The target was a HEPN domain-containing protein from Hyphomicrobiales, with this sequence: MLEAADLLVSEGARNVVFRRRAISAAYYAIFHAVAKLCADYVARSAHQGSEDYQRVYRALDHGPMRNVFARPPFSVDERTRQISAAFLMLQAERHRADYMPAMKGMFSVARTKELVAVAREAVEDIEGIDAGDDFRRKLAISLLFKERGW

The starting design was a 94-residue minibinder: DDDDDDDDERKEIIRFIRAEIIRNYKRLVKAFEGGNDDKFQRYLLFLEFYMMRYAKRAGDPKLLKRVKAIKNNKDPKEVFKQVSKIFTEVIDLN

Predicted complex (target, then binder):
Amino acid sequence: MLEAADLLVSEGARNVVFRRRAISAAYYAIFHAVAKLCADYVARSAHQGSEDYQRVYRALDHGPMRNVFARPPFSVDERTRQISAAFLMLQAERHRADYMPAMKGMFSVARTKELVAVAREAVEDIEGIDAGDDFRRKLAISLLFKERGW
Amino acid sequence: DDDDDDDDERKEIIRFIRAEIIRNYKRLVKAFEGGNDDKFQRYLLFLEFYMMRYAKRAGDPKLLKRVKAIKNNKDPKEVFKQVSKIFTEVIDLN
């Protein structure tokens, strides 16, 4: 996804449509990095093509994930708070890129390049979470299973 | 010529980040004064994020360390004092 985002930014100097697609690709890069983290943890003995792995991967929903990243402990913990900020910001920017009319400066080349950089750094941070860290387990469980409203 | 274009792009990125810092600080102040803890934490999260990005883009590791030292899990009044001091000293005066 990040390679696609880079290509779209490169093409996007002259075309706002490519810049909007680059922002959407940036969000999906972080979404898929989170999905991989969850699937690797839960279905760790299964191949990525297996039904169990794919089922975990498909269980993620954008709304519940936003709620997890927007709240403690992940929004405050030093290991994840930058990931939380990146996810929340990119999800909002992706919504604008997919559904809102262009407004002055909303999809500038510089802004788009910065959003892609945010996604790249967040993906690197997600991939860098130690496989043996209990925090990885807590994150995967929180992302896959909805908390009841109270 | 290419160097000039890169410098202009870097300046535009920094301007975007600075605008986001100012916007989120104003929202943080309103949330703090209104006693809205959820909004305070939300805008603090984004403010810290953009301040860190500003420090990285400006090449200011001293600022980066100061922003990383902000802890939003202790006392909201002390956090607000810390972030306001950073905002005033770095964004308004420099």
């Amino acid at each position: 996804m990040l390679e696609a985002a880079d290509l779209l930014v490169s093409e996007g100097a002259r075309n706002v449509v490519f810049r909007r697609r680059a922002i959407s690709a940036a969000y999906y890069a972080i979404f898929h990095a989170v999905a991989k983290l969850c699937a690797d943890y839960v279905a760790r003995s299964a191949h990525q093509g297996s039904e169990d792995y794919q089922r975990v991967y498909r269980a993620l929903d954008h709304g519940p994930m936003r709620n997890v990243f927007a709240r403690p402990p992940f929004s405050v913990d030093e290991r994840t708070r930058q990931i939380s900020a990146a996810f929340l910001m990119l999800q909002a920017e992706r919504h604008r890129a997919d559904y809102m009319p262009a407004m002055k400066g909303m999809f500038s080349v510089a802004r788009t390049k910065e959003l892609v950089a945010v996604a790249r750094e967040a993906v690197e941070d997600i991939e860098g979470i130690d496989a043996g860290d209990d925090f990885r387990r807590k994150l995967a469980i929180s992302l896959l299973f909805k908390e009841r409203g109270w | 010529d290419d160097d000039d274009d890169d410098d202009d792009e870097r300046k535009e990125i920094i301007r975007f980040i600075r605008a986001e810092i100012i916007r989120n600080y104003k929202r943080l102040v309103k949330a703090f004064e209104g006693g809205n803890d959820d909004k305070f934490q939300r805008y603090l999260l984004f403010l810290e994020f953009y301040m860190m990005r500003y420090a990285k883009r400006a090449g200011d590791p001293k600022l980066l360390k100061r922003v990383k030292a902000i802890k939003n899990n202790k006392d909201p009044k002390e956090v607000f004092k810390q972030v306001s001091k950073i905002f005033t000293e770095v964004i308004d005066l420099n």

The site lay on the target's helices, where a nonpolar patch of Ala85, Ala86, Leu88, Met89 and Val118 was bordered by charged residues, including Arg81, Lys113, Glu114 and Glu121. The binder's second helix covered the patch, while its first helix lay against the target from Ala110 to Glu114. Each round altered the current lead, initially the starting design. All structures and outcomes described here were computed predictions, untested by experiment.

Round 1 combined Ile17Asn and Phe49His. Ile17, in the binder's first helix, had only grazed target Glu114, while Phe49, in the second, had rested on target Ala85, Ala86, Met89 and Val118. In predicted binding, the advantage went to the current lead. Asn17 hydrogen-bonded to target Glu114 and His49 to target Gln82, but the contact with target Ala86 disappeared. A polar ring probably suited the nonpolar patch less well, although either change could have been responsible.

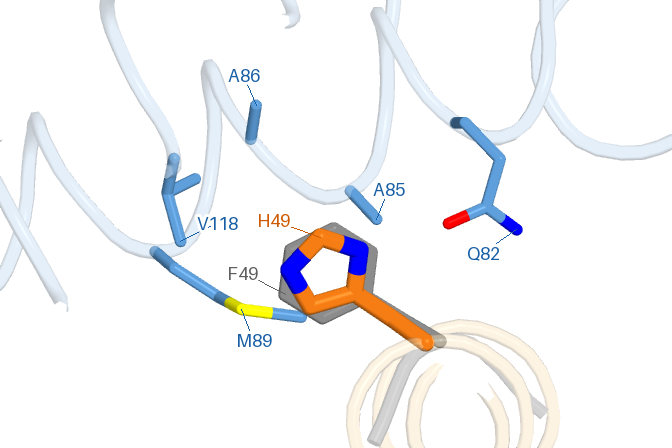
Phe49His, with the old side chain in gray, the new one in orange, and target Gln82, Ala85, Ala86, Met89 and Val118 in blue. The close-ups each come from a single predicted structure, whose polar contacts are dashed; the discussion ignores those that don't recur across predictions.

Round 2 made Asp4Asn near the start of the binder's first helix, where the aspartate had no lasting contact with the target. The computed verdict was essentially unchanged binding, and the change was not kept. Asn4 found no partner either, so this charge apparently mattered little to the interface.

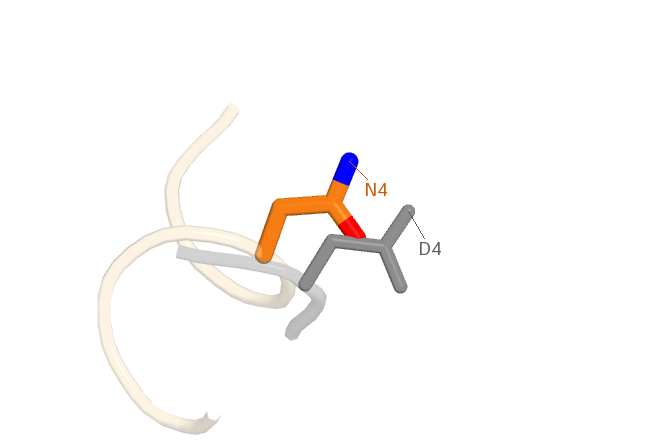
Asp4Asn, with no target residue near enough to be drawn.

Round 3 tried Met52Glu in the second helix, where the methionine had leaned on target Gln82. The change was predicted to be detrimental and was dropped. Glu52 formed a salt bridge with target Arg81 and a hydrogen bond to target Gln82, but binder Phe49 lost target Ala86, and binder Lys56 lost its bridge to target Glu121. The new bonds may not have repaid the cost of stripping water from a carboxylate and disturbing its neighbors.

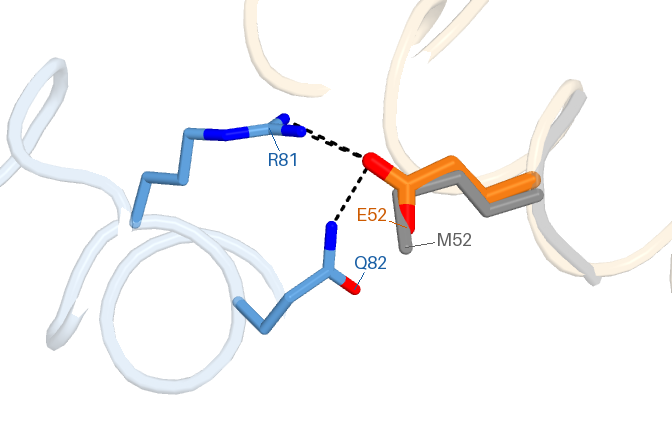
Met52Glu beside target Arg81 and Gln82.

Round 4 paired Leu45Trp with Glu48Trp in the second helix. Leu45 had lain against target Arg81 and Ala85, and Glu48 had formed a salt bridge with the same arginine. According to the prediction, the variant bound worse than the current lead. Trp45 spread over target Ala70, Ser75, Ser84, Ala85 and Leu88, while Trp48 lay on target Arg81 and Gln82. The broader contact perhaps failed to make up for the lost salt bridge, though the two changes were not separated.

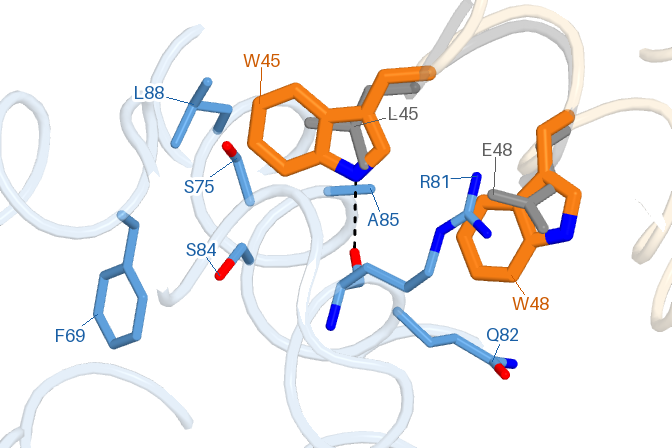
Leu45Trp and Glu48Trp among target residues including Ser75, Arg81, Gln82, Ala85 and Leu88.

Round 5 made Glu48Lys, reversing the charge of the binder residue paired with target Arg81. Introducing it sharply lowered the predicted affinity, and it was discarded. Lys48 placed a positive charge close to that arginine. Because this change stood alone, the likely explanation was direct: an attraction had become a repulsion.

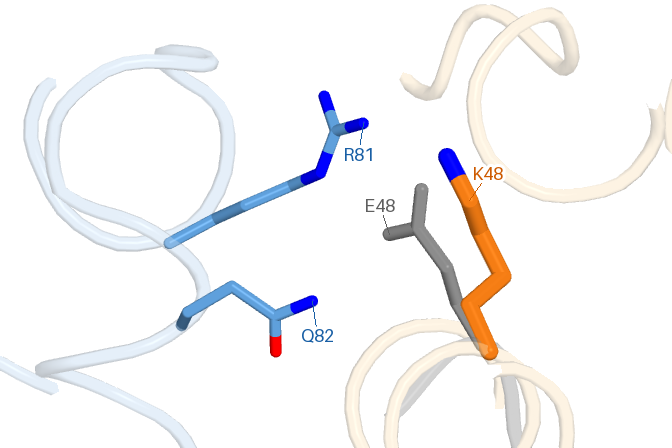
Glu48Lys beside target Arg81 and Gln82.

Round 6 tested Arg53Asn in the second helix. The arginine had formed salt bridges with target Glu114 and Glu121 while resting on target Val118. The predicted outcome was a large loss of affinity. The variant could not be placed reliably on the target, so its contacts were unknown. Asparagine, short and neutral, presumably could not replace a long, positive side chain spanning the glutamates.

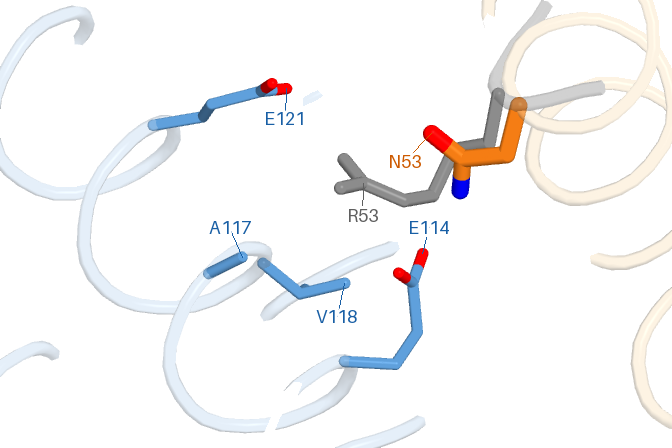
Arg53Asn with target Glu114, Ala117, Val118 and Glu121.

Round 7 combined Arg42Glu with Met52Glu, both in the second helix. Arg42 had lacked a stable partner, and Met52 had touched target Gln82. Against this variant, the current lead held the advantage in modelled binding. Glu42 formed a salt bridge with target Arg66, while Glu52 again bonded to target Arg81 and Gln82, with the same neighboring losses as in round 3. The added bridge apparently could not offset the cost of Met52Glu.

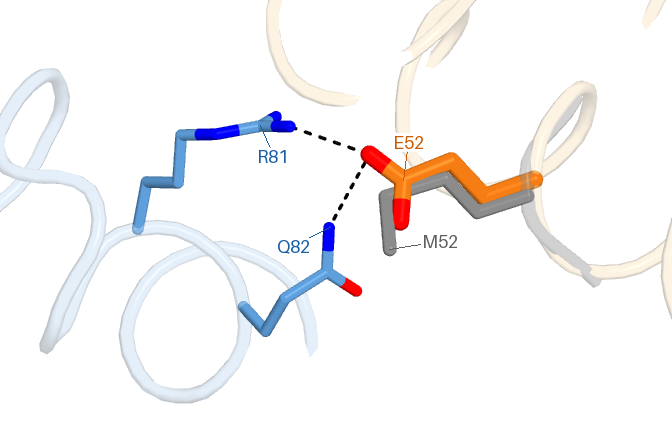
Met52Glu in the double variant, with target Arg81 and Gln82.

Round 8 made Arg53Tyr and Arg57Leu, one turn apart in the second helix. Both arginines had paired with target Glu114, and Arg53 had also reached target Glu121 and Val118. The computed verdict was greatly reduced binding, so the starting design remained the current lead. No dependable arrangement of the complex emerged, plausibly because the acidic edge of the site had lost two positive partners at once.

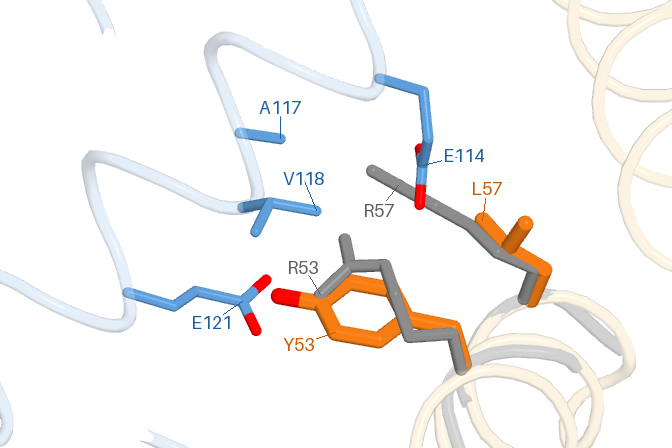
Arg53Tyr and Arg57Leu overlaid on the earlier design's pose, with target Glu114, Ala117, Val118 and Glu121.

Round 9 paired Tyr50Leu with Pro61Asp. Tyr50, in the second helix, had only brushed target Met89, and Pro61, in the third, had made no lasting contact. The pair was predicted to be beneficial, and the variant became the current lead. Leu50 still only brushed the methionine, and Asp61 found no partner. Binder Ile17 settled against target Glu114, while binder Glu12 and Lys56 lost target Ala110 and Glu121, respectively. These contacts did not explain the gain. An effect on the binder's own helices was possible, but neither change could be credited alone.

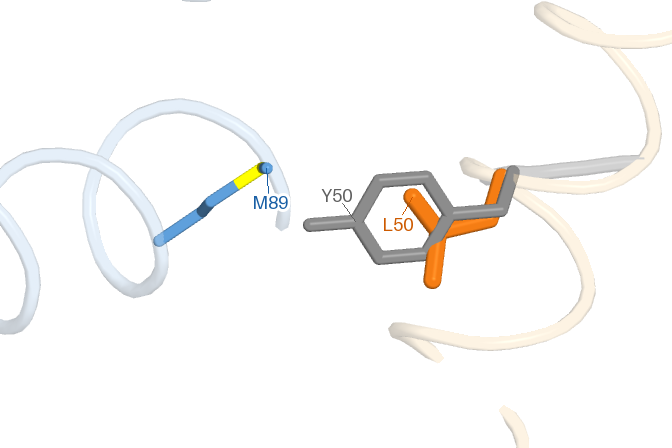
Tyr50Leu beside target Met89.

Round 10 tried Phe16Gln with Leu45Phe. In the current lead, Phe16 of the first helix had covered target Met89, Arg111 and Glu114, and Leu45 had touched target Ser75, Arg81 and Ala85. According to the prediction, the variant bound far worse. Phe45 added contacts with target Ser84 and Leu88, but Gln16 merely skimmed target Ser108, Ala110 and Arg111. Losing the aromatic packing of Phe16 was a plausible cause, although extra bulk at binder position 45 could also have contributed.

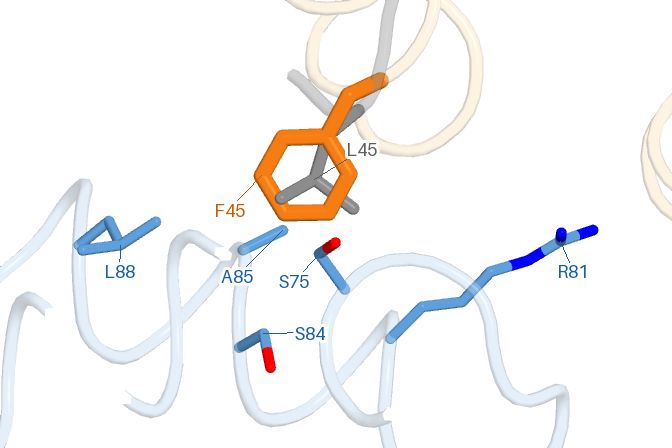
Leu45Phe with target Ser75, Arg81, Ser84, Ala85 and Leu88.

Round 11 combined Arg42Ile and Leu45Gln. Arg42 had just reached target Ala70, while Leu45 had sat against target Ser75, Arg81 and Ala85. Introducing the pair greatly lowered the expected affinity. Ile42 remained marginal, and Gln45 kept the serine and alanine contacts but lost the arginine. A polar amide probably fitted poorly where leucine had packed, though its effect was not isolated.

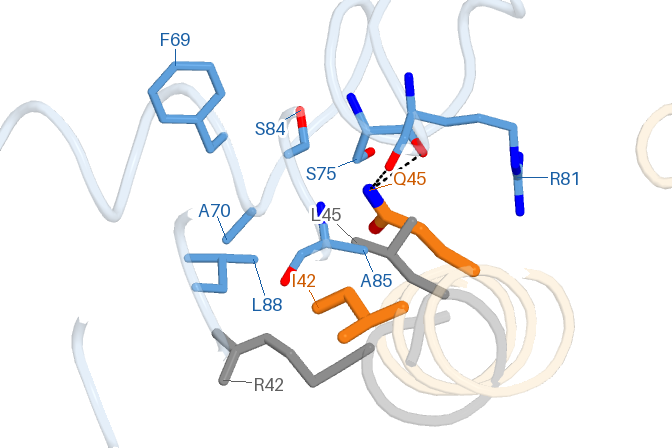
Leu45Gln and Arg42Ile among target residues including Ala70, Ser75, Arg81 and Ala85.

Round 12 made Arg53Leu, replacing the side chain that had bridged target Glu114 and Glu121 and lain on target Val118. The predicted outcome was a large loss of affinity. Leu53 kept the valine contact but neither salt bridge, and a new pairing of binder Arg57 with target Glu121 did not rescue it. Together with rounds 6 and 8, this suggested that binder position 53 needed charge and reach, for which packing was no substitute.

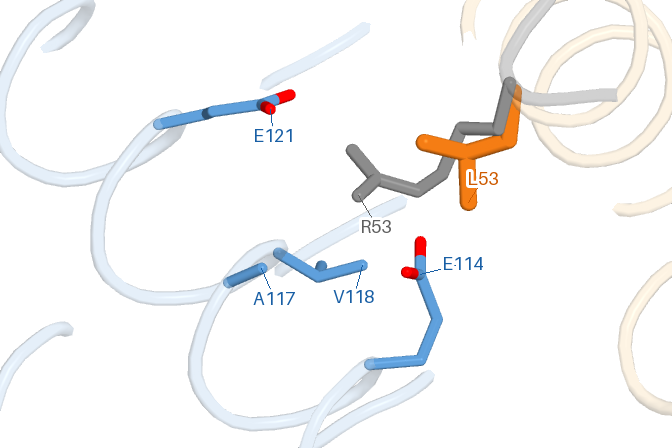
Arg53Leu with target Glu114, Ala117, Val118 and Glu121.

Round 13 paired Arg57Lys with Lys74Pro. Arg57 had formed a salt bridge with target Glu114, while Lys74, in a binder loop, had no regular partner. In predicted binding, the variant and the current lead roughly tied, and neither change was kept. Lys57 preserved the bridge and Pro74 made no lasting contact, suggesting that either positive residue could serve at binder position 57.

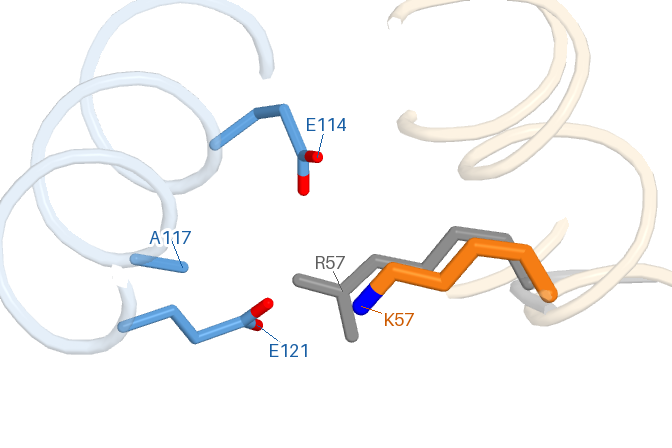
Arg57Lys with target Glu114, Ala117 and Glu121.

Round 14 tested Phe49Pro with Arg57Asn. Phe49 had nestled among target Gln82, Ala85, Ala86, Met89 and Val118, and Arg57 had paired with target Glu114. The computed verdict was greatly reduced binding, with no trustworthy placement on the target. Proline removed the aromatic ring and may have distorted the second helix, while asparagine removed a charge. Any of these effects could have contributed.

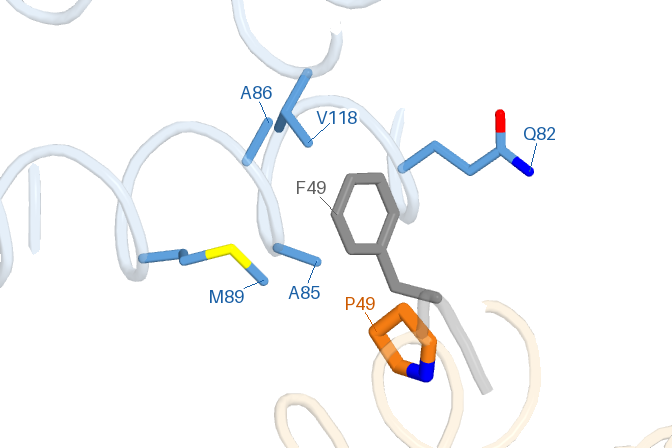
Phe49Pro with target Gln82, Ala85, Ala86, Met89 and Val118.

Round 15 made Asn72Met in a binder loop, where the asparagine of the current lead had no persistent target contact. The change was predicted to be beneficial and was carried forward. Met72 only grazed target Arg81, but binder Glu48 now lay against that arginine and hydrogen-bonded to target Gln82, which binder Met52 no longer rested on. The gain may therefore have been indirect, arising from a better-seated Glu48.

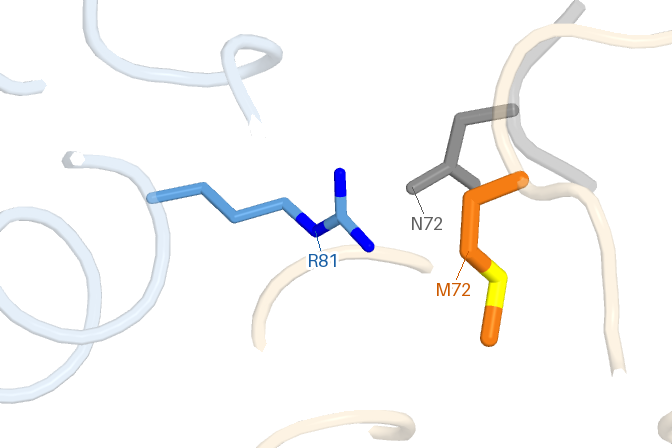
Asn72Met beside target Arg81.

The best design overall carried Tyr50Leu, Pro61Asp and Asn72Met, had a confidently modelled interface, and was predicted to bind better than the start: DDDDDDDDERKEIIRFIRAEIIRNYKRLVKAFEGGNDDKFQRYLLFLEFLMMRYAKRAGDDKLLKRVKAIKMNKDPKEVFKQVSKIFTEVIDLN

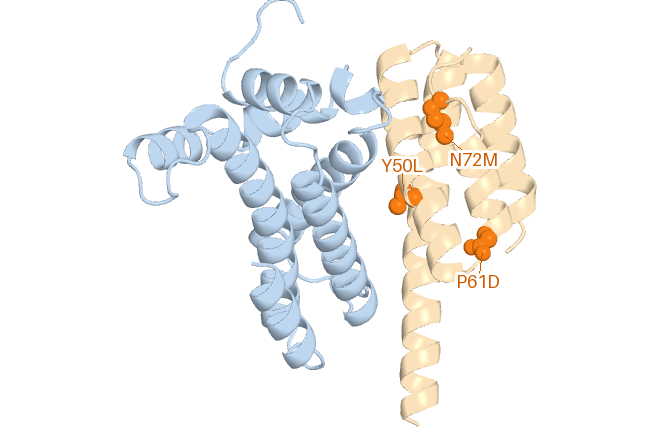
The final complex, with the target in pale blue, the binder in pale orange, and side chains that differ from the start as orange spheres.

Taken together, the predictions favored a binder with a nonpolar center and complementary charges around it. Binder Leu45, Phe46 and Phe49 covered the patch around target Ala85, supported by Ile13, Phe16 and Ile17 from the first helix. Aromatic rings at binder positions 16 and 49 and a medium-sized nonpolar side chain at 45 appeared preferable, although that evidence came from paired changes. Single changes made a firmer case for binder Arg53, spanning target Glu114 and Glu121, and for a negative over a positive charge at binder position 48, facing target Arg81. Binder position 57 accepted arginine or lysine opposite target Glu114.

The predictions disfavored removing or reversing those charges and placing glutamate at binder position 52. Variants with polar residues, proline or extra bulk at the main packing positions also fared poorly, even when they added contacts. The favored course was to preserve the central side chains and their charged neighbors, and to make changes at the margins of the interface.